Biochemist: How does an antibody grip a surface that mixes charged side chains on a helix with the exposed backbone of a strand? That is the problem posed by this histidine kinase from Cytophagales, or possibly one domain of it.

The target sequence is MVDVLYVEDNPNDADIFSRLIRKLNRPITYTVISSGSEAIEYLTGKGRYEQQRTVLPKLVLMDLNLDGVSGFDVVEQARALERTRHIPIVAFSTSDNPNDIKSAYDAGINAYVVKPGSYQETGDVLEKLCDFWLGNNTRTDYK

The starting antibody Fv is VH: EVQLEQSGAELMKPGASVKISCKATGYTSDFYDMEWIKQRPGHSLEWIGEIEIDSGLTYYNEKVKGKVTFTADASSNTAYMQLSSLTSEDSAVYYCARDYQGESYWGQGTTLTVSS VL: DIELTQSPATLSVTPGDSVSLSCRASQSVSNNLHWYQQKSHESPRLLIKYASTSASGIPSRFSGSGSGTDFTLSINSVETEDFGVYFCQQKMSLVITFGGGTKLDIK

A model of the two together, with the target as the first chain:
């Protein structure tokens, strides 16, 4: 079981996440995927993952602003499949536009987090996200 | 272009202390970490630890606790590593490194030789 | 600490050969496995990040695969400039670790 799938095509944001996640007070296993199309393949077990047994994440952290296949498309596809329908998906976006937030909830996210402006604030937010979604949140046991 | 410039080679006697510097140039204000890596001749790379340049927070490999101290000067984008109570086991090349925008940048290395 | 075991320790090849280098982790690192090249008297250079993503400017003959505990760096049609030592690195844990290296000798 992978704790967190982070879907992010900005290499600086992926580096920041990777640096901060390993400094948390608990060991977190994570996977970083840099495109929406690969994220869909990972979650559905198709395409480049068809001959592999992918491990479903306990939490998806989703940048909605992806080139090509959008984060909205990834969320919608995950919600359409029984094996991924109940995985917690948290949008992690620079946008605070009310229309983007509404569209993300319509697509099926569980929470929307606006990316903080600083490294320290990002670390604080990641710690809180992991504490709740990996620690306090009760997940479904899908088979 | 991001560059990491390290201070020059050091020849030291056992029991002394030495301070190695690493200055980052050619980058924006996005950098927050500097890593330090040791490589003894014919050996692999060993992560010593890292410092968050703005906050001064340090993270050390347990194997080097008490041997190494990191400091930084955020205004000059310079990180420092001090080694104390030098022994021949401290003879190595020391690298600083940082990730920036999906790439990994390494200093040229600082050779430390400890001999009597 | 997460230990990384590389094999083989040394590999001697003729330019044009294709080779595979192995890295095994003592516990899962998911896709947080990175490959570096170090030529004689030079600093390490990132080749592959997150198991399979090429770093900027890396020739397409270098590719990476694997996840979890078993990882492979592949070099198609080795060139004379490829000789040196190759290291894997994990960044899953706070303490970052490297493999022991695979030396690629070119004849």
């Amino acid at each position: 079981m992978v704790d967190v799938l982070y879907v992010e095509d900005n290499p600086n944001d992926a580096d920041i996440f990777s640096r901060l996640i390993r400094k948390l007070n608990r060991p977190i296993t994570y996977t970083v995927i840099s495109s929406g199309s690969e994220a869909i393949e990972y979650l559905t077990g198709k395409g480049r993952y068809e001959q592999q047994r992918t491990v479903l994440p306990k939490l998806v952290l989703m940048d909605l602003n992806l080139d090509g296949v959008s984060g909205f498309d990834v969320v919608e596809q995950a919600r359409a499949l029984e094996r991924t329908r109940h995985i917690p998906i948290v949008a992690f976006s620079t946008s605070d536009n009310p229309n983007d937030i509404k569209s993300a909830y319509d697509a099926g996210i569980n929470a929307y987090v606006v990316k903080p402006g600083s490294y320290q604030e990002t670390g604080d937010v990641l710690e809180k996200l992991c504490d709740f979604w990996l620690g306090n949140n009760t997940r479904t046991d899908y088979k | 272009e991001v560059q990491l410039e390290q201070s020059g080679a050091e020849l030291m006697k056992p029991g002394a202390s030495v301070k190695i510097s690493c200055k980052a140039t050619g980058y924006t204000s996005d950098f927050y970490d500097m890593e330090w890596i040791k490589q003894r001749p014919g050996h692999s790379l060993e992560w010593i630890g890292e410092i968050e340049i703005d906050s001064g927070l340090t993270y050390y490999n347990e194997k080097v606790k008490g041997k190494v101290t990191f400091t930084a000067d955020a205004s000059s984008n310079t990180a420092y590593m001090q080694l104390s109570s030098l022994t021949s086991e401290d003879s190595a090349v020391y690298y600083c490194a940082r990730d920036y925008q999906g790439e990994s940048y390494w200093g040229q290395g600082t050779t430390l030789t400890v001999s009597s | 600490d997460i230990e990384l075991t590389q094999s083989p320790a040394t590999l001697s090849v003729t330019p044009g050969d294709s080779v595979s280098l192995s890295c095994r982790a003592s516990q899962s690192v998911s896709n947080n496995l990175h490959w570096y090249q170090q030529k004689s008297h030079e600093s390490p250079r990132l080749l592959i990040k997150y198991a399979s993503t090429s770093a900027s400017g890396i020739p397409s003959r270098f590719s990476g695969s694997g996840s979890g505990t078993d990882f492979t760096l592949s070099i198609n049609s080795v060139e004379t400039e490829d000789f040196g030592v190759y290291f894997c690195q994990q960044k899953m844990s706070l303490v970052i670790t490297f493999g022991g290296g695979t030396k690629l000798d070119i004849k």

Structural biologist: Every structure and effect here is computed, and none is confirmed by experiment. Numbering runs sequentially along each chain. Antibody residues are marked heavy or light, and unmarked ones belong to the target.

Biochemist: In CDR-L1, light N31 lies against T31 and hydrogen-bonds to the V32 backbone. In CDR-L3, the light L94 backbone bonds to R22. How would you classify binding with light N31V plus L94E?

Structural biologist: Greatly decreased, by prediction, with no reliable pose to inspect. Valine cannot make asparagine's side-chain hydrogen bond, which may matter, but either mutation could be responsible.

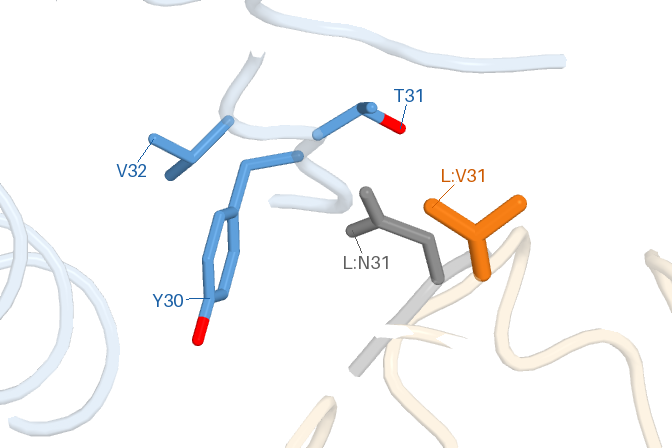
Light N31V near target Y30, T31 and V32, with the old side chain gray, the new one orange and the target blue. Throughout, dashed lines are the polar contacts of just the one model drawn; the text counts only contacts that most of the models share.

Biochemist: Heavy F31, in CDR-H1, has no consistent contact. Is heavy F31Y tolerated without loss of affinity?

Structural biologist: Yes, and predicted affinity even improves, so this becomes the parent sequence. The tyrosine hydrogen-bonds to N12 and rests against I16 and Y119, while heavy Y32 leaves Y119. A hydroxyl plausibly suits this partly polar patch. Elsewhere, light S67 gains a bond to Q52.

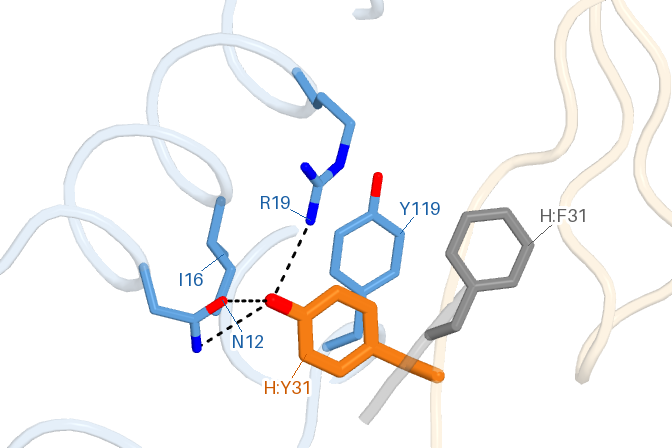
Heavy F31Y, with the old binder laid onto the new pose, near target N12, I16, R19 and Y119.

Biochemist: Heavy Y32 now lacks a steady partner, while light Y50, in CDR-L2, bonds to S18 and touches V32. Does heavy Y32N with light Y50R reduce binding?

Structural biologist: No, the pair increases predicted binding and joins the parent sequence. Heavy N32 makes no lasting contact, light R50 keeps V32 but loses S18, and light N31 stops leaning on T31. The contacts don't explain the gain.

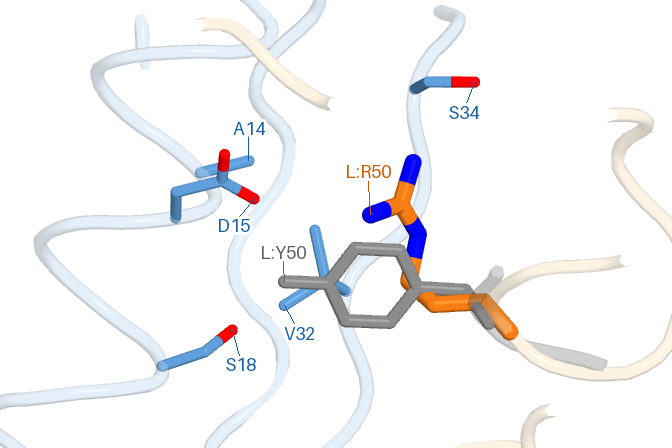
Light Y50R near target D15, S18 and V32.

Biochemist: In this parent sequence, heavy Y31 packs against Y119. How do you evaluate heavy Y31S?

Structural biologist: It has no discernible effect on predicted affinity, so tyrosine stays. Serine only grazes R19, suggesting that the ring is dispensable and that polarity may count for more.

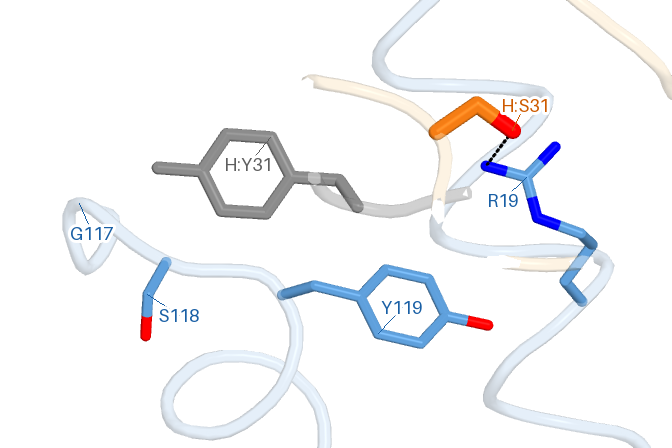
Heavy Y31S near target R19 and Y119.

Biochemist: Heavy Y100, in CDR-H3, just brushes D15. Is the heavy Y100F mutant worth pursuing?

Structural biologist: Not for binding, which is computed to be unchanged. Phenylalanine skims N12 and D15, so the hydroxyl probably contributes little.

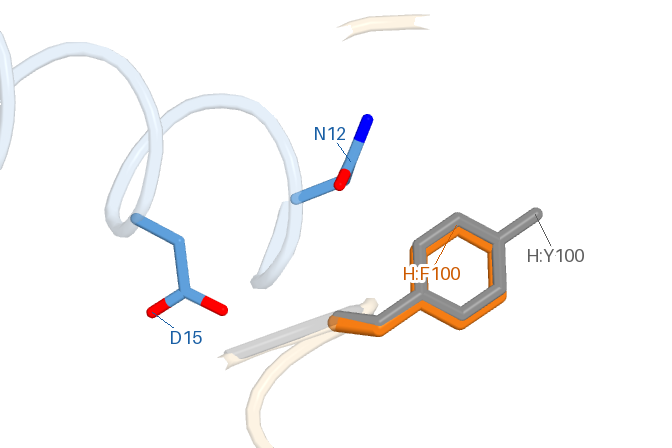
Heavy Y100F near target N12 and D15.

Biochemist: Heavy Q101 rests on N12, and the light S93 backbone bonds to R22. Does heavy Q101S with light S93F gain or lose affinity?

Structural biologist: It gains predicted affinity, and both mutations enter the parent sequence. The heavy S101 backbone bonds to D15. Light F93 keeps the R22 bond and covers P27, I28 and T29, although light N32 loses its bond to the Y30 side chain. Either the D15 bond or the buried nonpolar surface could explain the gain.

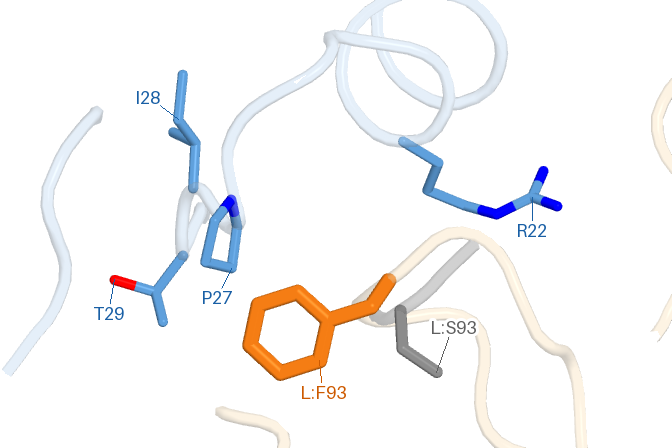
Light S93F near target R22, P27, I28 and T29.

Biochemist: Heavy D33 lies against R19, forms salt bridges with R19 and K23, and hydrogen-bonds to Y119. Light M92 sits on T29 and Y30. How would you classify binding with heavy D33M plus light M92Q?

Structural biologist: Decreased, in the prediction. Light Q92 keeps the same neighbors, but heavy M33 retains only the packing on R19. The bridges from heavy E50 to R22 and heavy E52 to K23 also go, as does light F93's bond to R22. I suspect the missing negative charge, though that mutation isn't isolated.

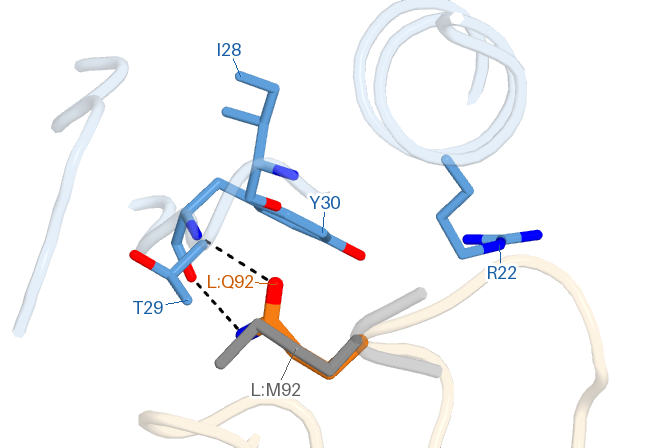
Light M92Q near target R22, T29 and Y30.

Biochemist: The parent sequence still has heavy D33 bridging R19 and K23, and heavy Y100 grazing N12 and D15. Is heavy D33K with Y100F tolerated?

Structural biologist: No, predicted affinity falls sharply and no dependable pose emerges. Heavy Y100F alone is neutral in the earlier parent sequence, which points to the lysine. It would probably be repelled by R19 and K23.

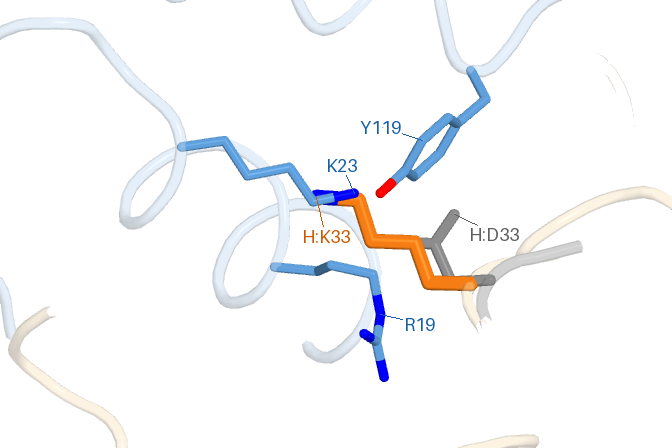
Heavy D33K, laid onto the earlier design's pose, near target R19, K23 and Y119.

Biochemist: Given that same glancing contact of heavy Y100 with N12 and D15, does heavy Y100M reduce binding?

Structural biologist: No, modelled binding holds, and the parent sequence stands. Methionine hardly reaches D15, so this position seems peripheral.

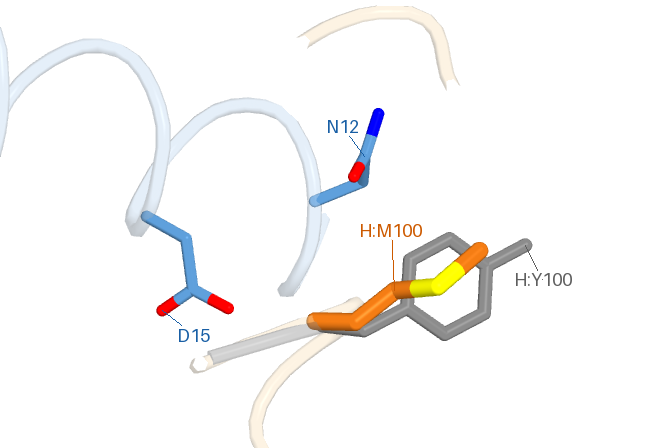
Heavy Y100M near target N12 and D15.

Biochemist: Heavy Y31 now contacts I16, R19 and Y119, and light I96 lies against R22. What is the effect of heavy Y31H with light I96L?

Structural biologist: Nothing discernible in predicted affinity, so neither is kept. Histidine touches and hydrogen-bonds to R19, perhaps another acceptable polar option, and leucine still meets R22. Heavy E50 and the light F93 and L94 backbones lose their links to R22 at no apparent net cost.

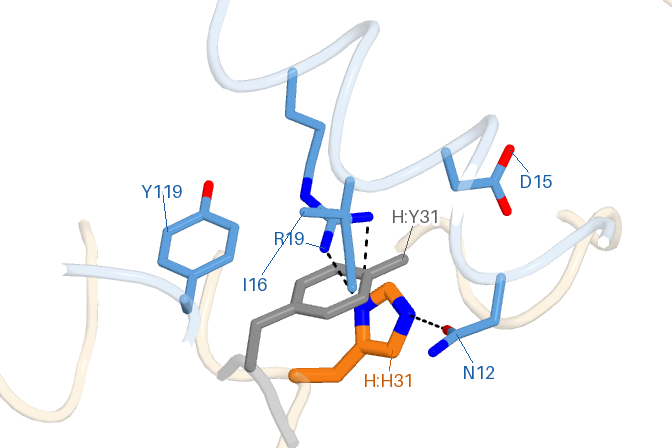
Heavy Y31H near target I16, R19 and Y119.

Biochemist: Light S30 hydrogen-bonds to T31, while light F93 bonds to R22 and covers P27, I28 and T29. Is the light S30G plus F93L mutant worth pursuing?

Structural biologist: No, it is expected to bind worse. Glycine loses the hydrogen bond and only skims Y30 and T31. Leucine keeps the R22 bond but packs only against P27. The lost hydroxyl may matter, but the mutations can't be separated here.

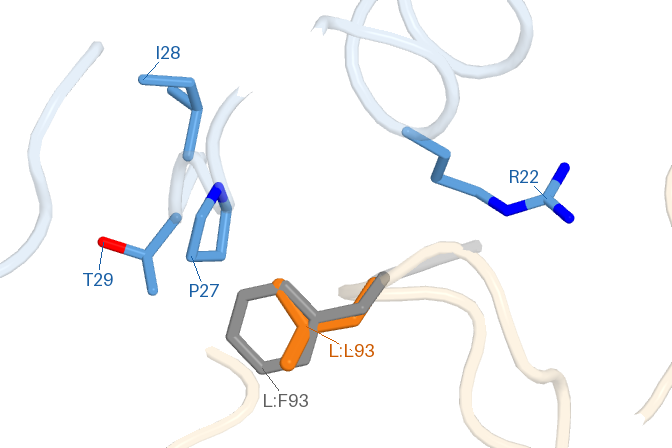
Light F93L near target R22, P27, I28 and T29.

Biochemist: Heavy S55, in CDR-H2, has no regular partner, and light I96 touches R22. Does heavy S55G with light I96K gain or lose affinity?

Structural biologist: Neither, by prediction, and the parent sequence stays. Glycine remains unengaged. Lysine packs against R22 despite their like charges, and light K91 joins it, while heavy E50 and light F93 and L94 lose their R22 links. The contacts leave this tolerance unexplained.

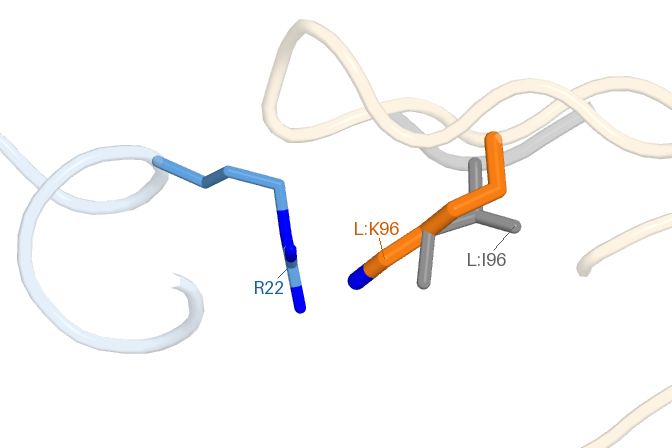
Light I96K beside target R22.

Biochemist: Heavy E35 forms a salt bridge with R19, and light F93 still spans P27 to T29. How would you classify binding with heavy E35D plus light F93V?

Structural biologist: Unchanged in the prediction, so neither is adopted. The shorter acid still reaches R19. Valine keeps the backbone bond to R22 but gives up the packing. The ring therefore looks optional, which shifts suspicion in the light S30G plus F93L mutant toward the glycine.

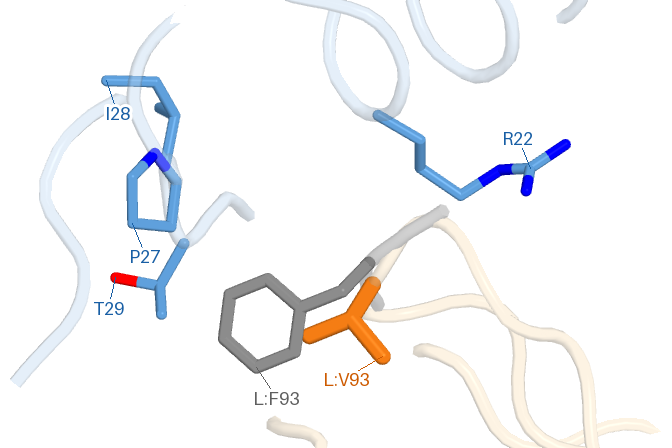
Light F93V near target R22, P27, I28 and T29.

Biochemist: With heavy S55 unengaged and the light L94 backbone bonded to R22, is heavy S55T plus light L94V tolerated?

Structural biologist: Yes, with computed affinity unchanged, and the parent sequence remains. Threonine finds no steady partner, and valine only brushes R22 and K23. Heavy E50 and light I96 let go of R22 as light K91 moves against it. That arginine seems to accept several arrangements.

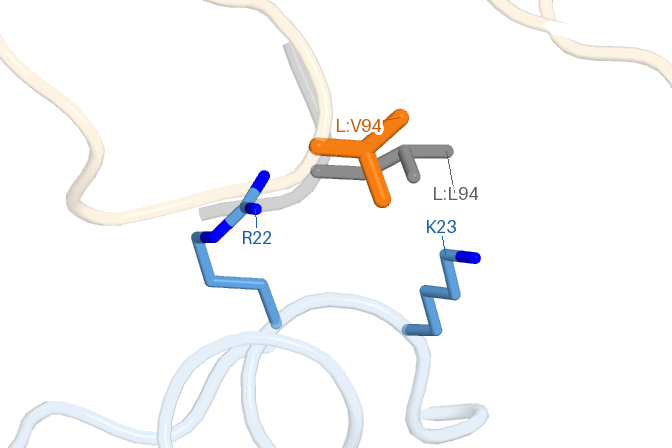
Light L94V near target R22 and K23.

Biochemist: The heavy G102 backbone hydrogen-bonds to D15. Does heavy G102M reduce binding?

Structural biologist: No, predicted binding holds, without a gain to carry forward. The bond disappears, but methionine meets P11 and light K49 forms a salt bridge with D15, which may compensate.

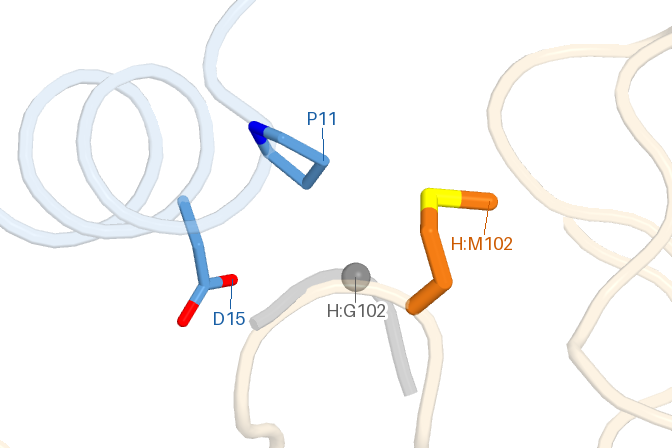
Heavy G102M near target P11 and D15.

Biochemist: Which design is best overall?

Structural biologist: The one carrying heavy F31Y, Y32N and Q101S with light Y50R and S93F. Its interface is confidently modelled, and it is predicted to bind far better than the starting antibody.

Its sequence is VH: EVQLEQSGAELMKPGASVKISCKATGYTSDYNDMEWIKQRPGHSLEWIGEIEIDSGLTYYNEKVKGKVTFTADASSNTAYMQLSSLTSEDSAVYYCARDYSGESYWGQGTTLTVSS VL: DIELTQSPATLSVTPGDSVSLSCRASQSVSNNLHWYQQKSHESPRLLIKRASTSASGIPSRFSGSGSGTDFTLSINSVETEDFGVYFCQQKMFLVITFGGGTKLDIK

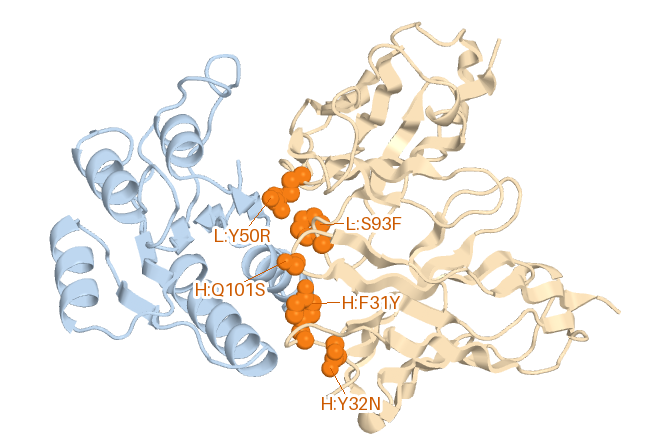
The whole final complex, with the target pale blue, the binder pale orange and side chains that differ from the start as orange spheres.

Biochemist: So what does this target want from a binder?

Structural biologist: The predictions favor acids facing the helix's R19, R22 and K23, supplied by heavy D33, E35, E50 and E52. Along the strand, they favor hydrogen-bonding side chains at light 30, 31 and 32, with light M92 against T29 and Y30. Backbone bonds tie CDR-H3 to D15 and CDR-L3 to R22.

Heavy 31 prefers tyrosine to phenylalanine, and serine or histidine also serves. Heavy N32 with light R50, and heavy S101 with light F93, are favored as pairs. Heavy 55 and 100 and light 96 appear permissive. Avoid neutralizing or, especially, reversing the charge at heavy 33, and be wary of stripping polar groups from light 30 and 31 or placing glutamate at light 94, though all these warnings come from double mutants.